User: The target is an ESAT-6-like protein from Actinomycetes.

Target sequence: MIQAELAELETLSRKLGTCSGEVEDLKRALTSLISTTTWSGGAAERFRHAWEGQFRPALDGLARELVNASQEVDRRKVALDHAGN

Starting minibinder: DSDFEKLEKAFLKLSRIYKNAYELLYEFLSYLSDDDDDDEDDDDDDSDSGSYKRFKRAFDKKFKKINEMIEEFEELIESEEEEEEEEEEEEEDS

Predicted complex (target, then binder):
Amino acid sequence: MIQAELAELETLSRKLGTCSGEVEDLKRALTSLISTTTWSGGAAERFRHAWEGQFRPALDGLARELVNASQEVDRRKVALDHAGN
Amino acid sequence: DSDFEKLEKAFLKLSRIYKNAYELLYEFLSYLSDDDDDDEDDDDDDSDSGSYKRFKRAFDKKFKKINEMIEEFEELIESEEEEEEEEEEEEEDS
């Protein structure tokens, strides 16, 4: 059952990393769209200010947490592999 | 595509990616709970209870902020959709 658990951990690690990349790509796309949008009005300006101060850092944090989780899964996979030999 | 349509498409992607990230991080938390159940019975210890609590707190903080972002983005989309609908009604009477 060690081989099945190792495969599950590898899959989880890979999915976490892929998801982090998707978050980063979306963050970059939104940054570009928000900076080039010609909107005016209170809602748009409030969102731009929140984007710079709160939301972009939150997406950076989410992407980082996804990588941190991926790395933790990988560390545990390696430890399991060594113990299961 | 207008700037609004591009943002609306990005919002749809955001909702999908956020849901996937939430599910993956929840899966990860479940794994940590199972993997740590033997050594993380330090039932009164001031040491960190292992990675579960640290990761859970970090995730909860990020999810709260991203939920706020999604709510504000939905308000922005609704405001822009009202303006876009007026333009579409105006155009298509020929």
């Amino acid at each position: 059952m060690i081989q099945a658990e190792l495969a599950e951990l590898e899959t989880l690690s890979r999915k976490l990393g892929t998801c982090s990349g998707e978050v980063e790509d979306l963050k970059r796309a939104l940054t570009s769209l928000i900076s080039t949008t010609t909107w005016s009005g209170g809602a748009a300006e409030r969102f731009r200010h929140a984007w710079e101060g709160q939301f972009r850092p939150a997406l950076d944090g989410l992407a980082r947490e996804l990588v941190n989780a991926s790395q933790e899964v990988d560390r545990r996979k390696v430890a399991l592999d060594h113990a299961g030999n | 595509d207008s700037d609004f349509e591009k943002l609306e498409k990005a919002f749809l992607k955001l909702s999908r990616i956020y849901k996937n990230a939430y599910e993956l991080l929840y899966e990860f938390l479940s794994y940590l709970s199972d993997d740590d159940d033997d050594d993380e019975d330090d039932d009164d210890d001031d040491s960190d209870s292992g990675s579960y609590k640290r990761f859970k707190r970090a995730f909860d903080k990020k999810f709260k902020k991203i939920n706020e972002m999604i709510e504000e983005f939905e308000e922005l989309i609704e405001s822009e959709e009202e303006e876009e609908e007026e333009e579409e009604e105006e155009e298509e009477d020929s």

Reply: All structures and binding outcomes here are computed predictions, not measurements.

User: Would a mutant with the binder's Phe28 to Val, Asp35 to Thr and Met69 to Phe bind the target better or worse than the starting design?

Reply: Worse, by prediction, so the starting design remains the parent. Val28 gains the target's Leu12 and Leu16 but loses its Glu72. Uncharged Thr35 gives up the salt bridge to target Arg76, and Phe69 trades target Trp51 and Leu59 for Ala50. Any of these could contribute.

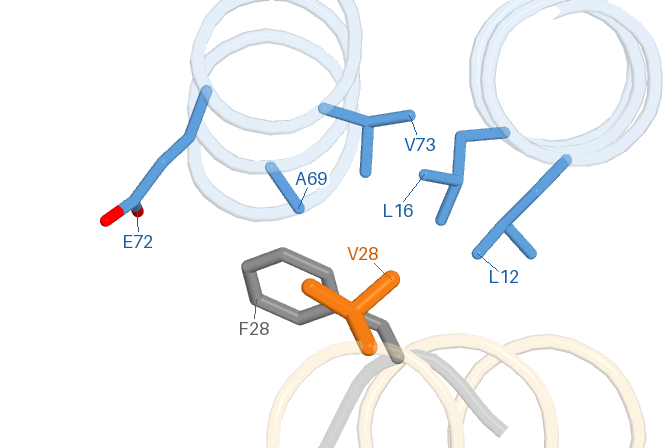
Phe28 to Val near target Leu12, Leu16, Ala69, Glu72 and Val73, with the old side chain gray, the new one orange and target residues blue. Each close-up shows one of several predicted models, with close polar atoms joined by dashes; the discussion ignores those that don't recur across predictions.

User: What affinity change is expected from Phe28 to Met, Asp35 to Thr and Leu76 to Met?

Reply: A predicted decrease. Met28 keeps the ring's partners, but the salt bridge goes again. Met76 retains target Phe47 and gains Arg46 while leaving Trp39, Ala43 and Ala44, possibly exposing that hydrophobic patch.

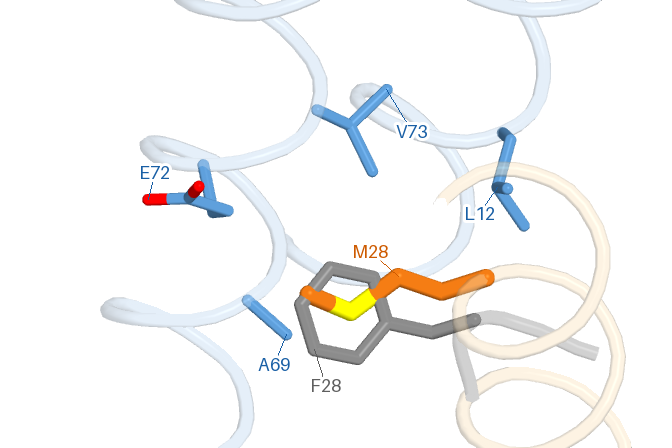
Phe28 to Met beside target Leu12, Ala69, Glu72 and Val73.

User: In which direction do Leu7 to Phe, Glu68 to Asp and Phe73 to Val push binding?

Reply: Sharply downward in the prediction. In the parent, Leu7 meets target Leu33 and Trp39, Phe73 meets target Phe47, and Glu68 only skims the surface. The mutant cannot be placed reliably on the target, so contacts cannot explain the drop.

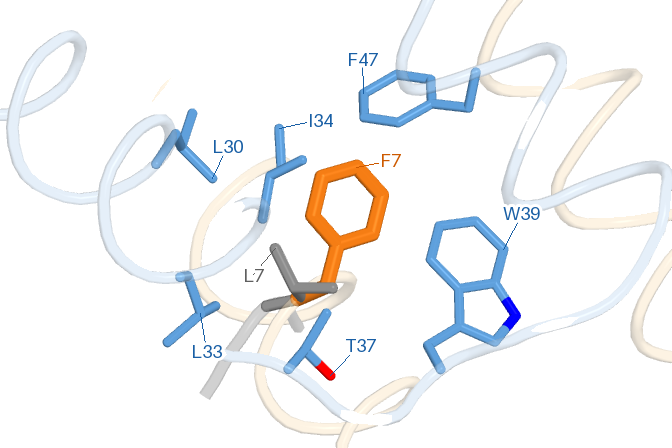
Leu7 to Phe with target Leu30, Leu33, Ile34, Thr37, Trp39 and Phe47.

User: What follows from Ala10 to Leu with Ala21 to Gly?

Reply: Decline, and a large predicted one. Leu10 extends from target Leu30 to Leu26 and Ala29, but Gly21 nearly loses target Leu66. Glycine removes a methyl group and tends to destabilize helices, which may outweigh the added contact.

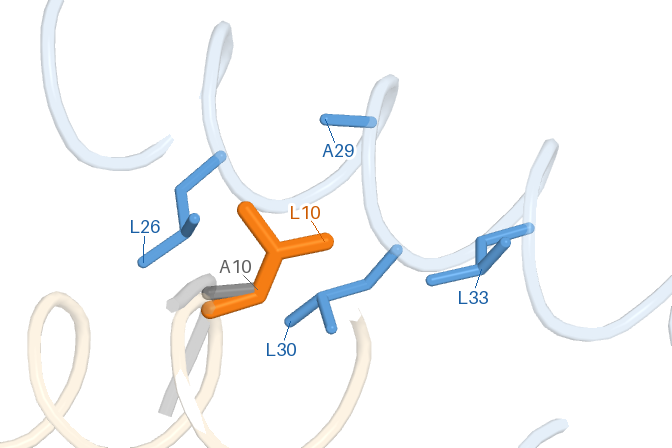
Ala10 to Leu near target Leu26, Ala29, Leu30 and Leu33.

User: Is Glu27 to Asp with Glu68 to Lys better, worse or the same as the parent?

Reply: Far worse, as modelled. The shorter Asp27 scarcely reaches target Leu12, and Lys68 reverses a charge without finding a lasting partner. Aspartate also suits helices less well, but such modest local changes do not fully explain the fall.

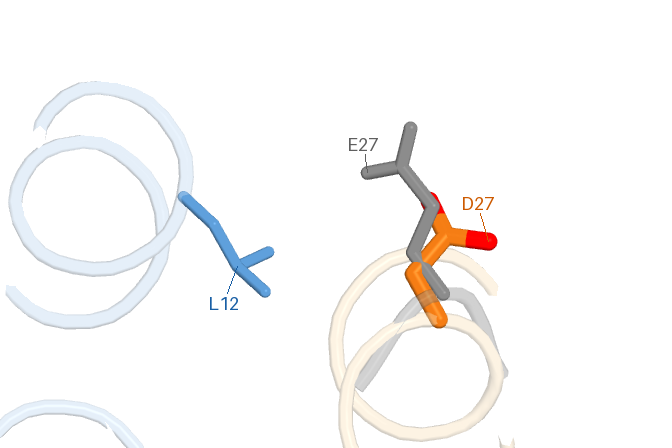
Glu27 to Asp beside target Leu12.

User: Can I order Ala10 to Trp, Leu24 to Glu and Glu72 to Met without losing binding?

Reply: Yes, predicted binding holds steady, though the parent stays. Trp10 spreads from target Leu30 onto Leu26, Ala29 and Leu33, and Met72 adds target Arg46 and Ala50. Polar Glu24 loses target Leu16, so gains and losses may cancel.

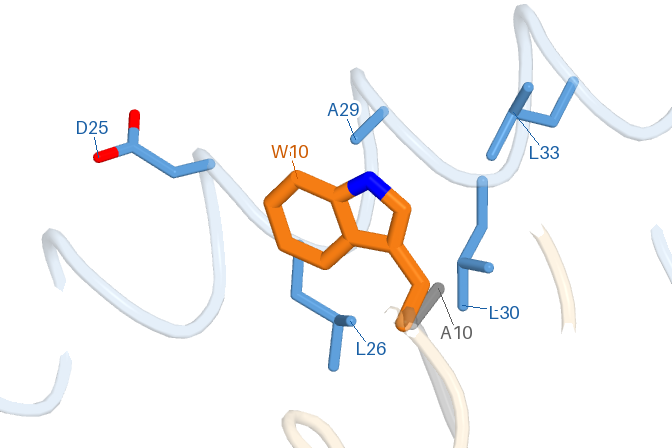
Ala10 to Trp near target Asp25, Leu26, Ala29, Leu30 and Leu33.

User: Would the mutant with Lys62 to Arg, Met69 to Phe and Glu72 to Phe bind better or worse than the parent?

Reply: Better, by prediction, and this becomes the parent. Arg62 stays against target Gly61 and Glu65. Phe69 keeps target Trp51 and Phe55, exchanging Leu59 for Leu30 and Phe47. Phe72 replaces a charge beside target Phe47 and Phe55 and adds Arg46 and Ala50. The rings plausibly suit this aromatic patch, although Phe69 also appeared in a losing mutant and cannot take the credit alone.

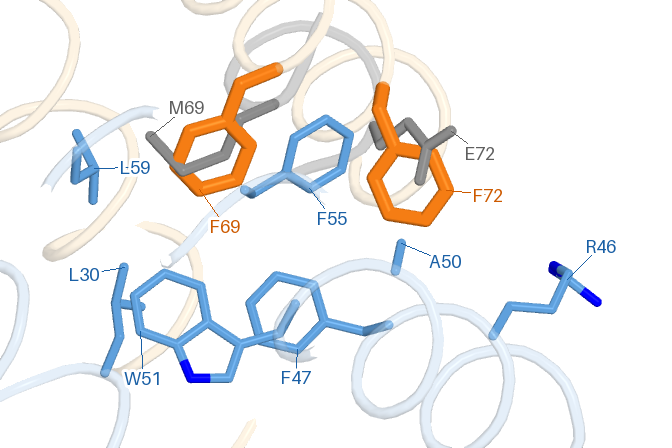
Met69 to Phe and Glu72 to Phe among target Leu30, Arg46, Phe47, Ala50, Trp51, Phe55 and Leu59.

User: What change is expected from Asp3 to Lys, Phe72 to Trp and Glu80 to Leu?

Reply: None to speak of in predicted affinity. Lys3 loses hydrogen bonds around target Thr37, and Trp72 keeps only target Phe55. Leu80 settles against target Trp39, perhaps compensating.

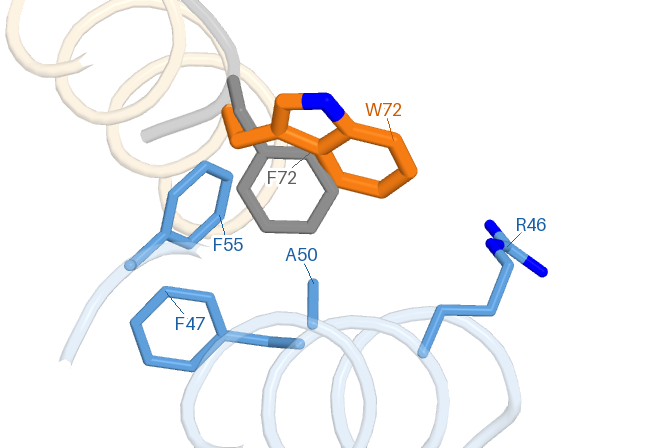
Phe72 to Trp near target Arg46, Phe47, Ala50 and Phe55.

User: Which way do Glu68 to Phe, Phe72 to Met and Leu76 to Gly move binding?

Reply: Downward, as computed. Neither Phe68 nor Met72 holds a stable contact, and Gly76 abandons target Trp39 and Phe47. Met72 did reach the target earlier, so losing the neighboring leucine may loosen this whole stretch.

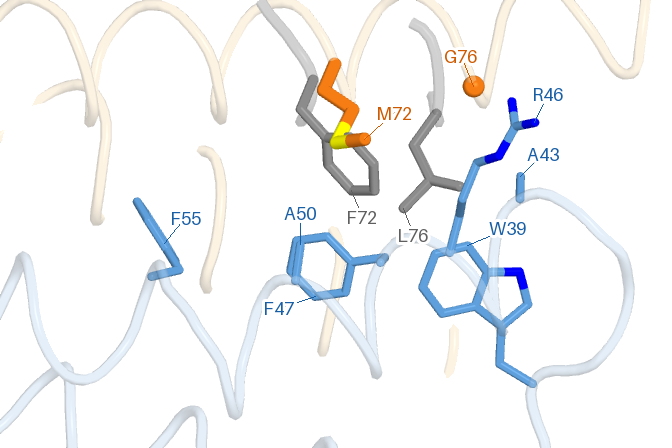
Phe72 to Met and Leu76 to Gly near target Trp39, Ala43, Arg46, Phe47, Ala50 and Phe55.

User: What comes of Asp35 to Thr with Leu76 to Phe?

Reply: Improvement is predicted, making this the parent. Thr35 replaces the salt bridge to target Arg76 with a hydrogen bond. Phe76 keeps target Trp39, Ala43 and Phe47 and adds Ala44. Since Thr35 also appeared in losing mutants, fuller coverage by the ring is the likelier cause, though it is not isolated.

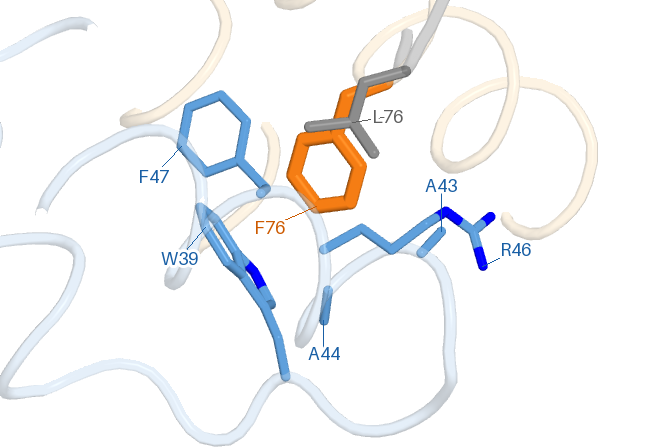
Leu76 to Phe near target Trp39, Ala43, Ala44, Arg46 and Phe47.

User: Is Phe28 to Trp, Phe69 to Tyr and Phe76 to Tyr better, worse or the same?

Reply: Much worse in the prediction. Trp28 adds target Leu12. Tyr69 hydrogen-bonds to the backbone of target Phe47 but loses Leu30, while Tyr76 loses target Phe47. The binder's Ile17 also leaves target Val23 and Leu26. Extra bulk and hydroxyl groups may disturb how the helices sit on this oily surface.

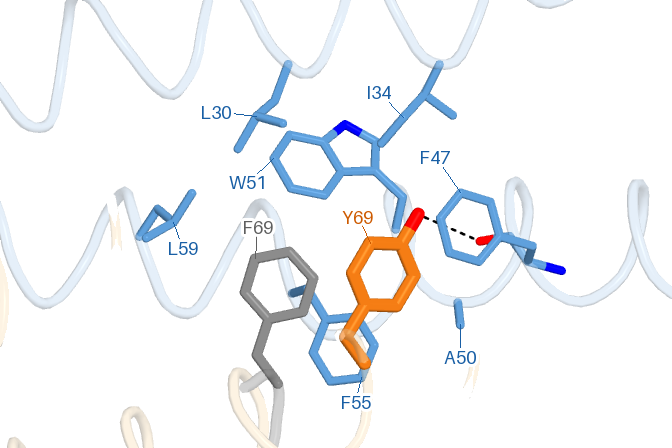
Phe69 to Tyr among target Leu30, Ile34, Phe47, Ala50, Trp51, Phe55 and Leu59.

User: Can I order Asp3 to Leu, Phe55 to His and Phe69 to Val without risking binding?

Reply: No, predicted binding drops. Leu3 adds target Leu33 and Trp39, while His55 loses target Asn68 and only grazes Glu72. Val69 retains just the target's Phe55, probably being too short to fill the ring's space.

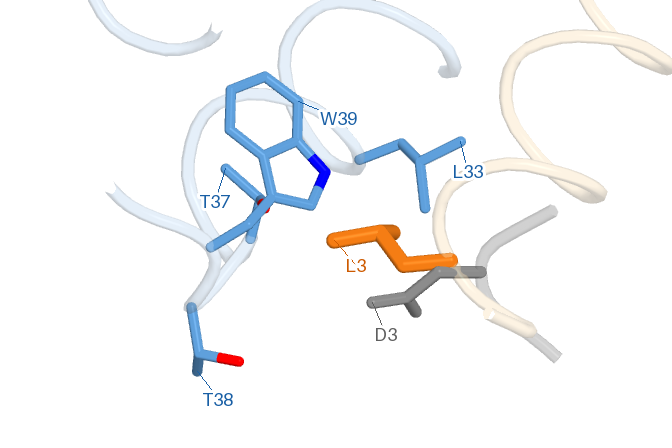
Asp3 to Leu near target Leu33, Thr37, Thr38 and Trp39.

User: Would Leu14 to Tyr, Glu27 to Tyr and Ala58 to Arg bind more or less tightly than the parent?

Reply: Less tightly, by prediction. Tyr14 and Tyr27 merely keep target Leu26 and Leu12, respectively, and Arg58 forms a salt bridge with target Glu65. The binder's Ala10 and Phe69 both lose target Leu30, suggesting that the larger side chains shift the fit.

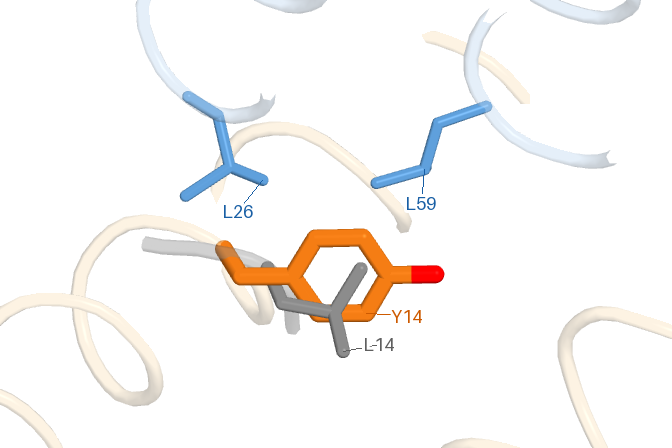
Leu14 to Tyr near target Leu26 and Leu59.

User: How should affinity change with Leu25 to Ile and Lys65 to Leu?

Reply: Hardly at all, by prediction. Ile25 keeps target Leu66 but loses Leu16, and Leu65 gives up target Phe55 and a hydrogen bond to Gln54. The binder's Phe59 gains target Leu62, Leu66 and Ala69, which may offset this.

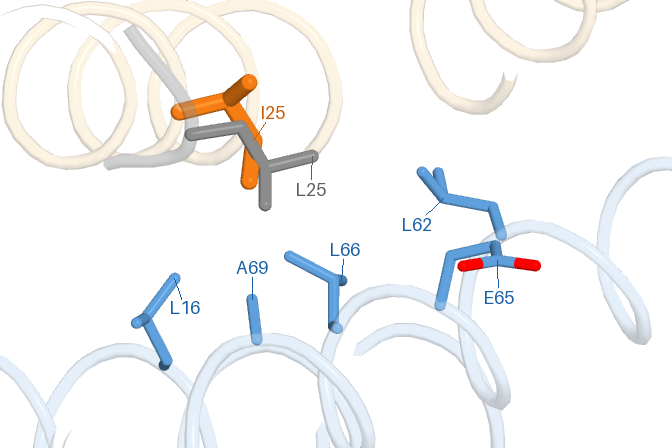
Leu25 to Ile near target Leu16, Leu62, Glu65, Leu66 and Ala69.

User: Where do Thr35 to Val, Phe63 to Ala and Phe69 to Leu push binding?

Reply: Downward, as modelled. Val35 lacks the hydroxyl that bonded to target Arg76, and Ala63 no longer reaches target Leu62. Leu69 lies against target Gln54 and Phe55, leaving Leu30, Phe47 and Trp51. Each mutation gives something up, so the blame cannot be assigned.

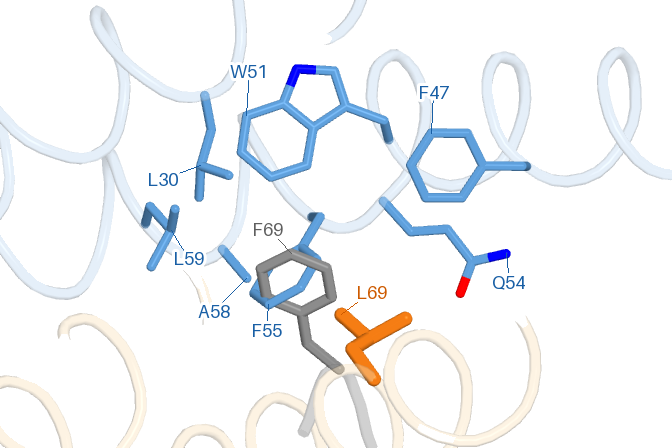
Phe69 to Leu among target Leu30, Phe47, Trp51, Gln54, Phe55, Ala58 and Leu59.

User: What is the consequence of Asp3 to Ala, Asn20 to Glu and Asp36 to Ala?

Reply: None is predicted. Ala3 leaves target Thr37, and Ala36 loses a salt bridge to target Arg76. Glu20 touches target Cys19 but approaches the like-charged Glu22. These peripheral aspartates appear dispensable.

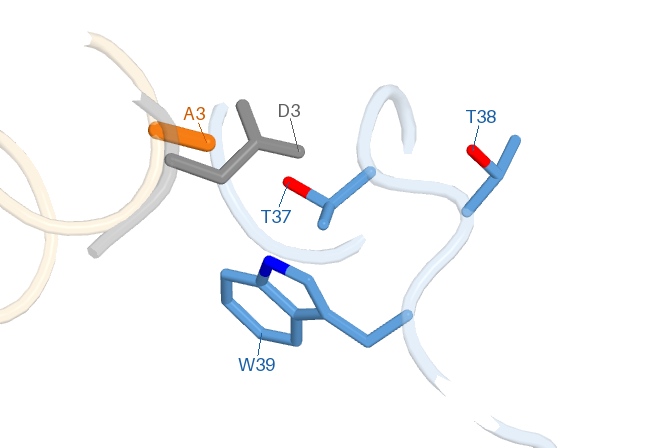
Asp3 to Ala near target Thr37, Thr38 and Trp39.

User: Is Leu7 to Trp, Ser49 to Lys and Phe55 to His better, worse or the same?

Reply: Better, by prediction, so it replaces the parent. Trp7 keeps target Leu33 and Trp39, adds Leu30, Ile34 and Phe47, and hydrogen-bonds to Thr37. Position 49 stays off the target, and His55 again loses contact. Tryptophan, with its broad ring and hydrogen-bond donor, is the probable contributor, though it is not tested alone.

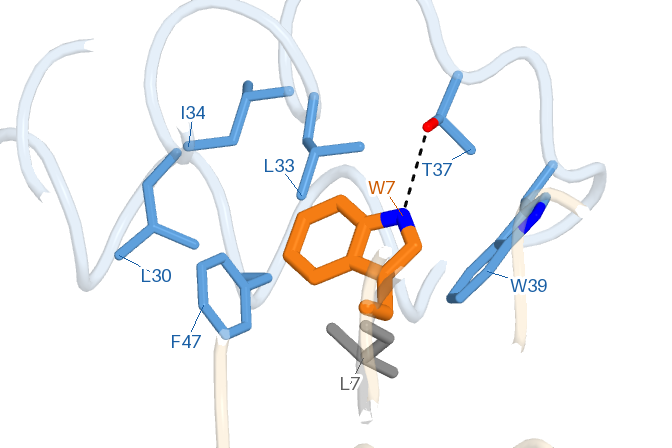
Leu7 to Trp among target Leu30, Leu33, Ile34, Thr37, Trp39 and Phe47.

User: Which design is best overall?

Reply: That last mutant, predicted to bind far better than the start, with a confidently modelled interface. It carries Trp7, Thr35, Lys49, His55, Arg62, Phe69, Phe72 and Phe76.

Final sequence: DSDFEKWEKAFLKLSRIYKNAYELLYEFLSYLSDTDDDDEDDDDDDSDKGSYKRHKRAFDKRFKKINEFIEFFEEFIESEEEEEEEEEEEEEDS

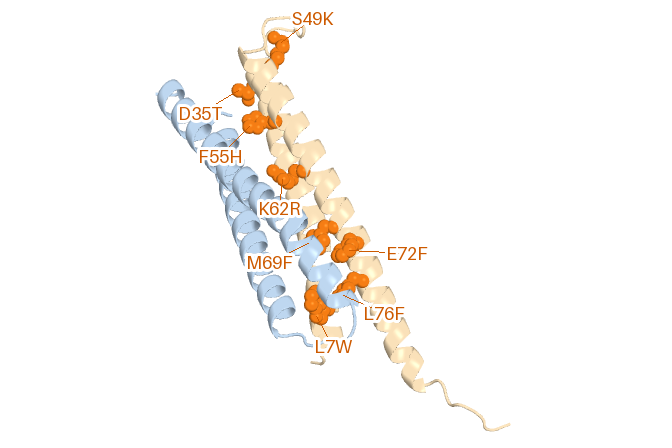
The final complex, with the target pale blue, the binder pale orange and side chains that differ from the start as orange spheres.

User: What does this target want from a binder?

Reply: The predictions favor aromatic coverage of the target's hydrophobic patch formed by Leu30, Trp39, Phe47, Trp51 and Phe55, using tryptophan at binder position 7 and phenylalanines at 69, 72, 73 and 76. Along the first helix, they favor keeping Leu14, Ile17, Ala21, Leu24, Leu25 and Phe28 against the target's leucine-rich face, with Glu27 long enough to reach target Leu12. The binder's Arg62 supplies a positive charge for target Glu65, while positions 3 and 36 look tolerant.

They disfavor glycine at binder positions 21 and 76, valine or leucine at 69, tyrosine at 14, 69 and 76, and shortening 27 or 73. Each of these comes with other mutations, so the warnings are inferences from combinations.